Q: How can a small protein grip a site that mixes open strand edges, greasy side chains and a run of arginines? The target is mitochondrial gamma carbonic anhydrase-like 2 from flowering plants (Mesangiospermae).

Target: MRRRRLRGRPTSSFAGQVTVYDGSSVWNGSVLRGDLNKITVGFCSNIQERCVVHAAWSSPTGLPAETSIDRYVTVGAYSLLRSCNIEPECIIGQHSILMEGSLVETNSILEAGSVLPPGRRIPTGELWAGNPARFVRKLTHEEIVEIPKLAIAINDLMQSHFSEFLPYSTVYLEVEKMKKALSIPI

Starting 70-residue minibinder: LSFTITFENADLDYVEIEEEEGDNYTLVEHKAYDKDDNLVGYLRGKVYKDDDGYTVLEVEPFFVKRSESQ

This is the structural model for those sequences.
Amino acid sequence: MRRRRLRGRPTSSFAGQVTVYDGSSVWNGSVLRGDLNKITVGFCSNIQERCVVHAAWSSPTGLPAETSIDRYVTVGAYSLLRSCNIEPECIIGQHSILMEGSLVETNSILEAGSVLPPGRRIPTGELWAGNPARFVRKLTHEEIVEIPKLAIAINDLMQSHFSEFLPYSTVYLEVEKMKKALSIPI
Amino acid sequence: LSFTITFENADLDYVEIEEEEGDNYTLVEHKAYDKDDNLVGYLRGKVYKDDDGYTVLEVEPFFVKRSESQ
């Protein structure tokens, strides 16, 4: 059902903006919700399948509540992000919920199935888990360096899938294999 | 329905946009190309208003290639 075709550079500025930077991906079934607030997916970051990313109209303070995902971040499948900020080089485990105003600082991991309450901050280099999410331990140096490696590996897999026409079932299995290199459930 | 979609790739030259309007949604396909007509970004999806009145992009998929200058 083709109605029209538009040709040209995308130049419009409008409420409900989504910006996706180099080497980033948003996987099938994921939903991006926003009207006046923007959603940013930073360099080499991946939002896995069936996530919901919401930039709420306003915060309790009346200020716009953006959702920002910085560089080298992996957001695991079936996760819900609501007006939260994720600093560089983090992993959000699958089936996690990040509530309004929460912040995940650089080099941190939230385990699969976790709920980060409103306004809660995960300090740099920490592993958190649970519902509600709580500090578990500091990440080792070896774990920290694996975070951007995972982001890059998923980005490379997306390019291979697109260029080689791999079925999604194969791609999902490969992602799970990559995750198992890290001992933390994600 | 409107939803601003921006590809941020240093090699980007132009974007081809196709839209098909349905009853309460718009199907969108954006193909971003460099000056040599290589694909450097892709979006396929559906834009609609949800039950809460928010404008939603449902993705099938969306990606941007790493630029060679990186």

A: It has to reconcile backbone hydrogen bonding, hydrophobic packing and charge. All structures and outcomes here are computed, not measured. Substitutions are always in the binder, and the residues they contact are the target's.

Q: Lys65 only grazes Asp22, Gly23 and Gln159. Is Lys65→Phe harmful or helpful?

A: Helpful, by prediction, and this variant becomes the parent sequence. The ring rests against Gln159 and Phe162, which may add useful packing in this background.

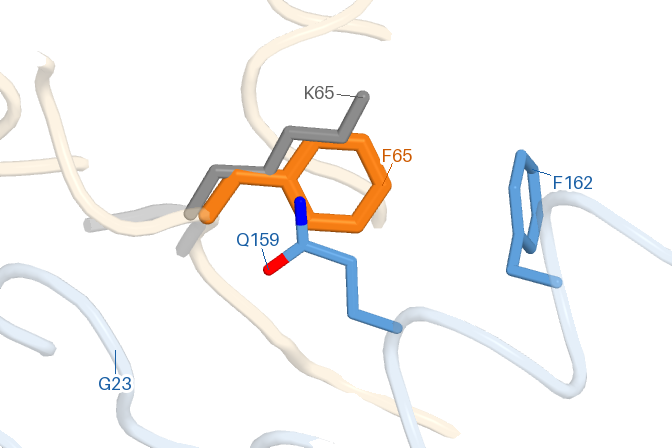
Lys65→Phe near target Gly23, Gln159 and Phe162, with the old side chain gray, the new orange and the target blue. In every panel, a dashed line is a polar contact in that particular model; the text goes by what most predictions agree on, which may be fewer bonds.

Q: Thr6 pairs with the Val18 and Val20 backbone, Asn9 brushes Asp22, and Glu19 salt-bridges Arg4. Is Thr6→Arg with Asn9→Glu and Glu19→Trp stronger or weaker?

A: Far weaker in prediction, with no reliable placement. Losing the salt bridge may contribute, but no substitution is isolated.

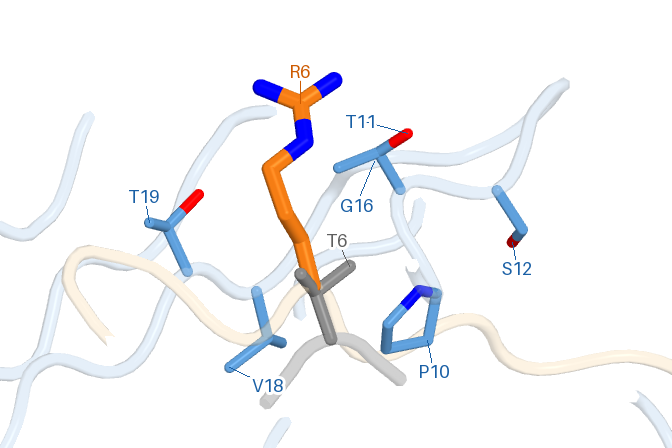
Thr6→Arg near target Thr11, Val18 and Thr19.

Q: Glu16 salt-bridges Arg5, and Tyr48 skims Val31. Characterise Glu16→Leu with Tyr48→Trp.

A: Predicted binding is badly impaired, and the pose is uncertain. Lost charge pairing or added bulk could be responsible.

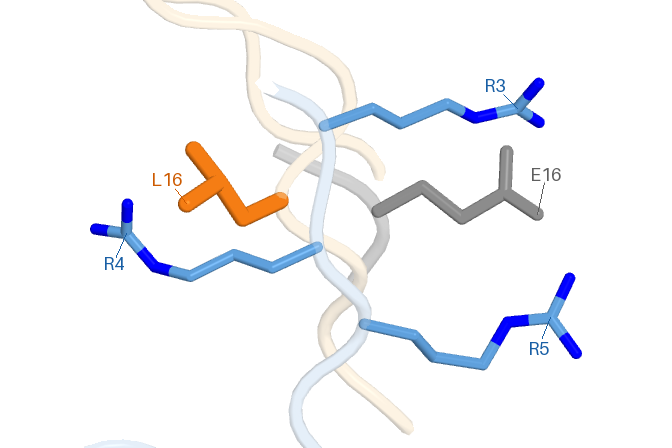
Glu16→Leu, overlaid on the parent pose, near target Arg3, Arg4 and Arg5.

Q: Glu8 bonds to the Val20 and Asp22 backbone, Asp13 salt-bridges Arg7, and Phe65 meets Phe162. How do Glu8→Pro, Asp13→Glu and Phe65→Ser affect the bound state?

A: The modelled complex is greatly destabilised. Those contacts disappear, although Ser65 bonds to Gly23 and Gln159. Proline lacks an amide hydrogen, making broken strand pairing one plausible cause.

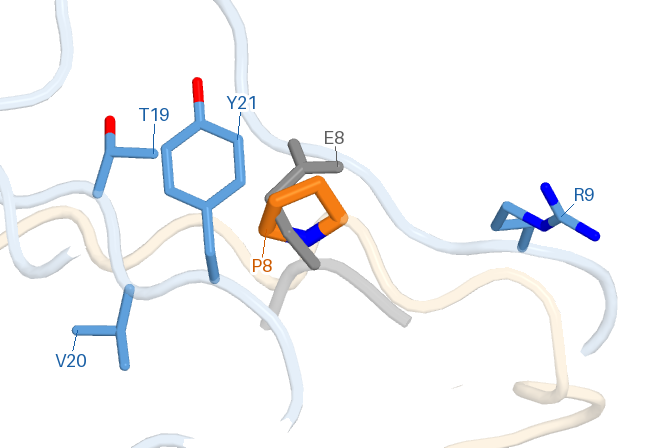
Glu8→Pro near target Arg9, Val20 and Tyr21.

Q: Glu20 hardly reaches Met1. Does Glu20→Ser hurt or help?

A: It is predicted to hurt greatly. Serine is equally peripheral, and some packing elsewhere vanishes. The local contacts don't explain it.

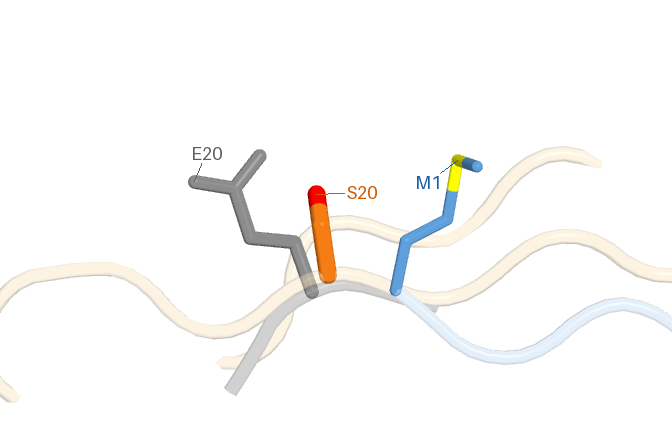
Glu20→Ser near target Met1.

Q: Is Glu20→Pro, at that same position, stronger or weaker than the parent sequence?

A: Much weaker, as computed, with no dependable pose. Proline might distort the strand, but the serine result suggests glutamate itself matters.

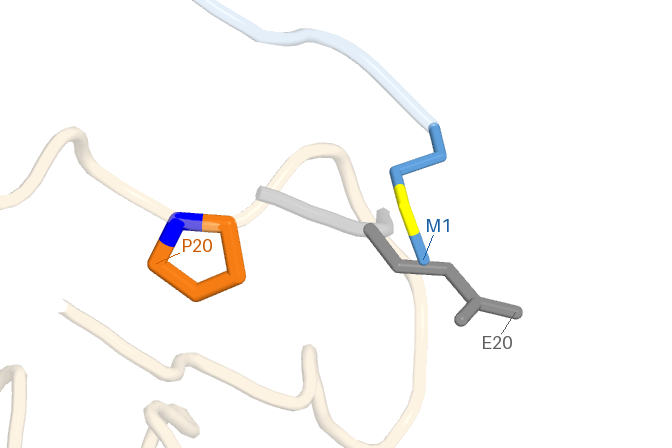
Glu20→Pro, overlaid on the parent pose, near target Met1.

Q: Ile17 lies against Arg4 and Leu6, and Val64 against Val20, Tyr21 and Asp22. What follows from Ile17→Thr with Val64→Ala?

A: Severely impaired predicted binding. Thr17 keeps only its backbone bond, while Ala64 scarcely meets the target. Lost packing at either position could account for it.

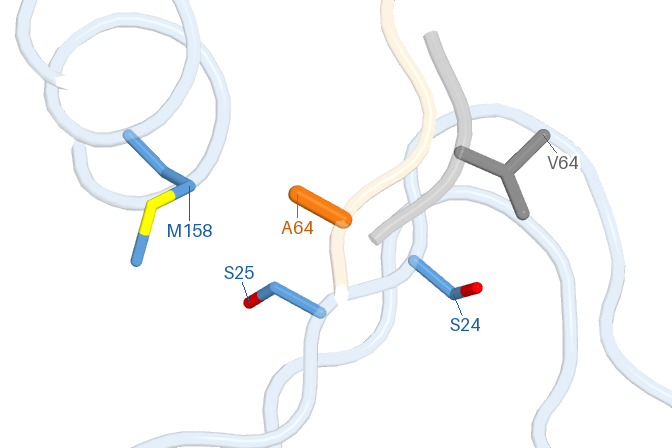
Val64→Ala near target Ser24, Ser25 and Met158, with the old binder overlaid on the new pose.

Q: Phe3 covers Gly16, Gln17, Val18 and Leu32, while Asn9 brushes Asp22. What do Phe3→Val and Asn9→Tyr do to the bound state?

A: They strongly destabilise it in the model. Tyr9 reaches Asp22, but Val3 holds no lasting contact, probably being too short to replace the ring.

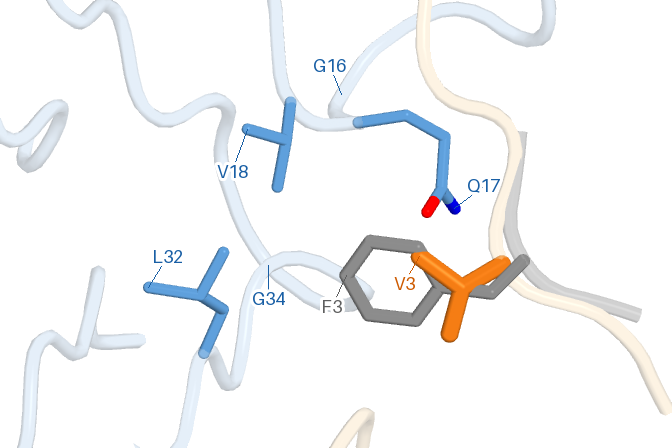
Phe3→Val near target Gly16, Gln17, Val18 and Leu32.

Q: Asp52 salt-bridges Arg33, and Val64 sits against Val20 through Asp22. Is Asp52→Gln with Val64→Leu harmful or helpful?

A: Very harmful, by prediction. Gln52 offers Arg33 only a hydrogen bond, while Leu64 keeps valine's partners. The missing charge is a suspect, though leucine's shape may also matter.

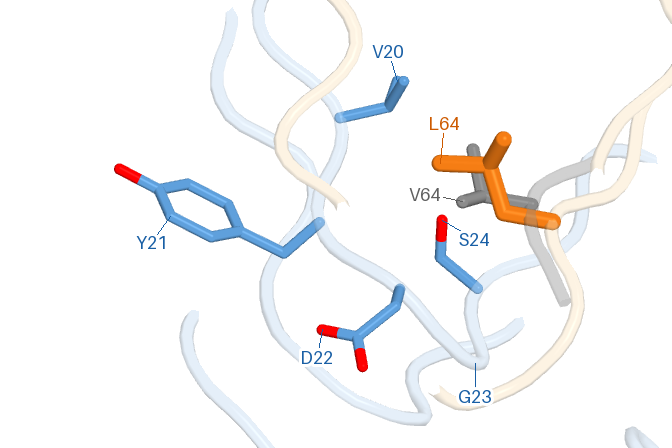
Val64→Leu near target Val20, Tyr21 and Asp22.

Q: Ala10 grazes Asp22, Tyr42 touches Phe162, and Val59 nestles against Val26 and Leu32. Do Ala10→Asp, Tyr42→Glu and Val59→Phe strengthen or weaken binding?

A: They are expected to weaken it sharply, and no trustworthy pose emerges. Charge repulsion, lost aromatic packing and crowding are all possible.

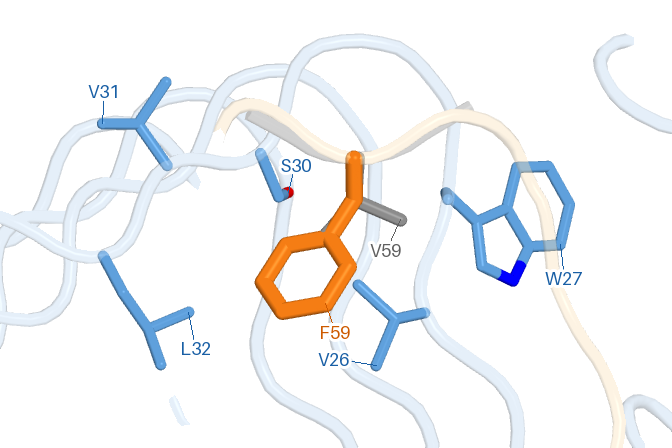
Val59→Phe near target Val26, Ser30 and Leu32.

Q: Val15 pairs with the Leu6 backbone. Characterise Val15→Arg.

A: Predicted binding is heavily impaired, without a settled placement. An arginine-rich target segment plausibly repels another positive charge.

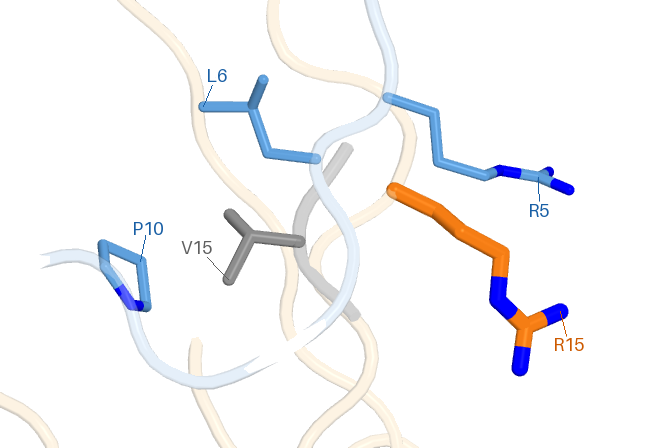
Val15→Arg, overlaid on the parent pose, near target Arg5, Leu6 and Pro10.

Q: Val59 contacts Val26 and Leu32. How does Val59→Thr alone affect the bound state?

A: The computed complex is greatly destabilised. Threonine adds hydrogen bonds to the Val26, Trp27 and Ser30 backbone but leaves Leu32. Those bonds may not repay the cost of stripping water from its hydroxyl.

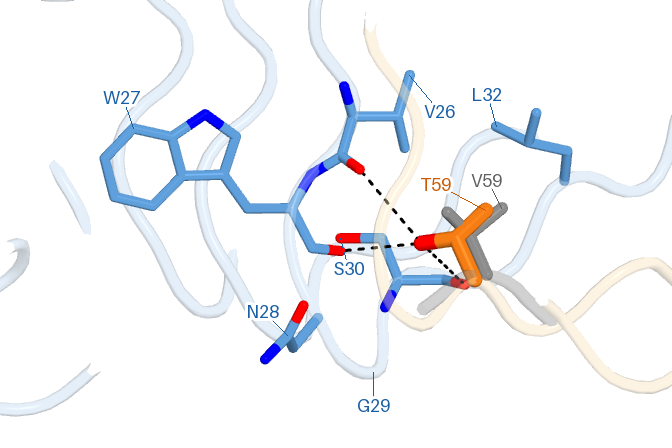
Val59→Thr near target Val26, Trp27, Ser30 and Leu32.

Q: Thr4 touches Ser12 and Gln17, Glu18 salt-bridges Arg3, and Pro61 meets Met158. Do Thr4→Glu, Glu18→Asn and Pro61→Met hurt or help?

A: They help in prediction, and all enter the parent sequence. Glu4 contacts Phe14 and Gln17, Asn18 hydrogen-bonds to Arg3, and Met61 spans Met158 and Phe162. Broader helix coverage may contribute, but the effects cannot be separated.

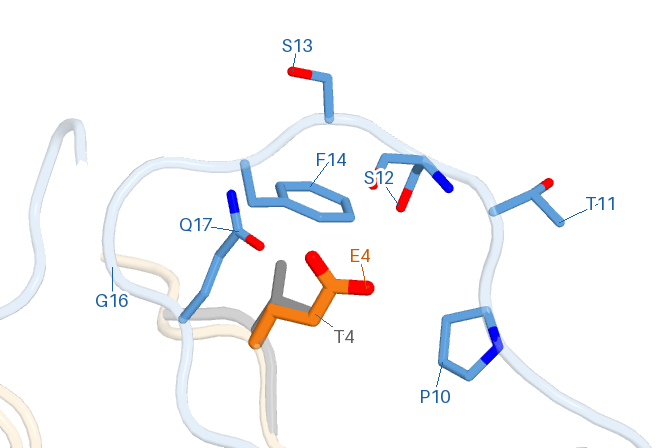
Thr4→Glu near target Ser12, Phe14 and Gln17.

Q: Leu57 meets Leu32 through both backbone and side chain. Is Leu57→Thr stronger or weaker?

A: Weaker, as modelled. The backbone bond survives but the packing goes, suggesting that hydrophobic reach matters here.

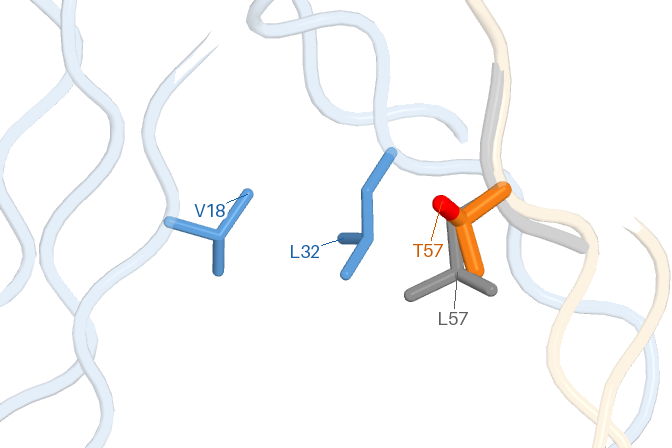
Leu57→Thr near target Val18 and Leu32.

Q: Asn9 now bonds to Asp22, and Phe65 leans on Gln159. Characterise Asn9→His with Phe65→Lys.

A: Predicted binding improves, and both are carried forward. His9 rests on Asp22, while the restored Lys65 touches Gln159 and bonds to the Gly23 backbone. Phe65 no longer reaches Phe162 in the Met61 background, so its ring may have become dispensable. Neither substitution can be credited alone.

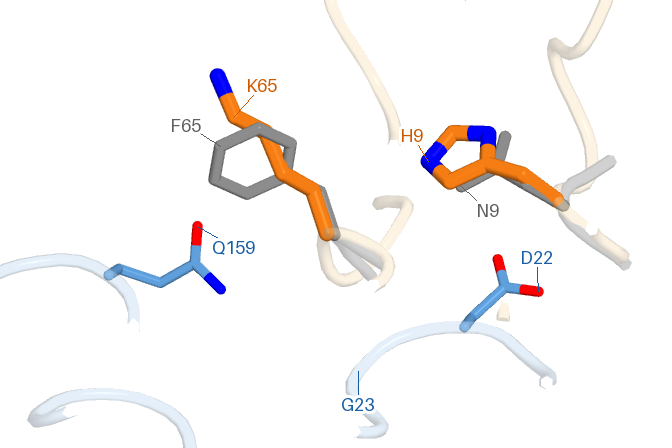
Phe65→Lys and Asn9→His near target Asp22, Gly23 and Gln159.

Q: Val56 contacts Val31 and Arg33; Phe62 covers Val18, Val20 and Val26; Phe63 meets Met158 and Phe162. How do Val56→Ala, Phe62→Asp and Phe63→Pro affect the bound state?

A: It is predicted to be severely destabilised. The binder shifts, Ala56 loses steady contact, and Asp62 and Pro63 end up by Tyr168. Removing so much hydrophobic surface is a likely cause.

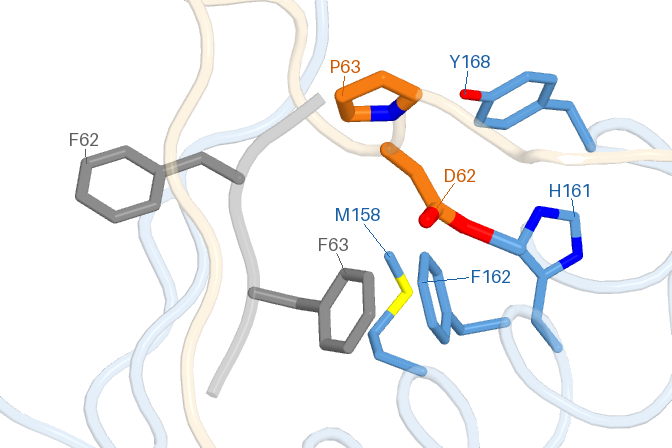
Phe62→Asp and Phe63→Pro near target Met158, Phe162 and Tyr168, with the old binder overlaid on the new pose.

Q: Glu8 salt-bridges Arg9 and lies along Thr19 through Asp22, while Glu60 skims Trp27, Asn28 and Tyr168. Is Glu8→Ala with Glu60→Asp harmful or helpful?

A: Neither; the prediction is roughly neutral, so the parent sequence stays. Asp60 remains peripheral. Ala8 loses the salt bridge but, unlike proline, keeps the Val20 backbone bond, which may matter more.

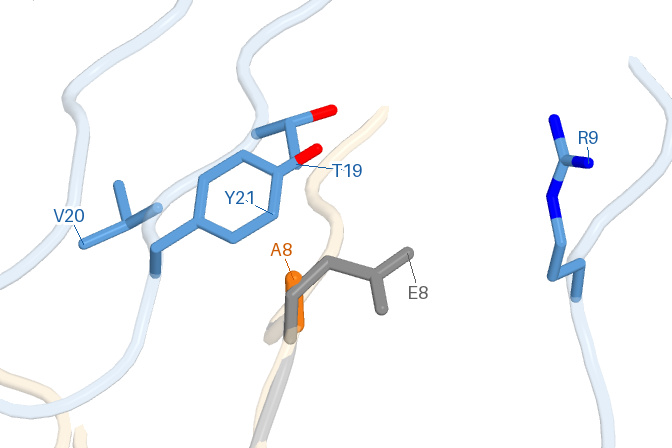
Glu8→Ala near target Arg9, Val20 and Tyr21.

Q: Which design is best overall?

A: The one carrying Thr4→Glu, Asn9→His, Glu18→Asn and Pro61→Met, with position 65 back to lysine. It is predicted to bind far better than the start, with a confidently modelled interface.

Its sequence: LSFEITFEHADLDYVEINEEEGDNYTLVEHKAYDKDDNLVGYLRGKVYKDDDGYTVLEVEMFFVKRSESQ

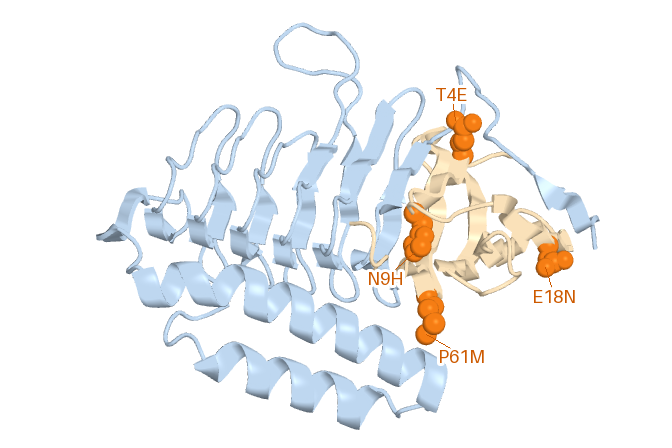
The final complex, with the target pale blue, the binder pale orange and side chains that differ from the start as orange spheres.

Q: What does this target want from a binder?

A: The predictions favor backbone pairing along target Arg2 to Leu6, Gly16 to Asp22, and Gly23 to Gly34, supported by hydrophobic side chains. Single substitutions argue for nonpolar Leu57 and Val59 in the binder. Combined variants suggest, less firmly, aromatics at binder positions 3, 62 and 63, branched aliphatics at 17 and 64, and methionine at 61 against the target helix.

They also appear to favor binder acids, such as Asp13, Glu16, Glu19 and Asp52, facing the target's arginines, and they favor keeping binder Glu20 for unclear reasons. They discourage new prolines in the pairing strands, positive charge beside the arginine run, and smaller or polar replacements for the hydrophobic anchors.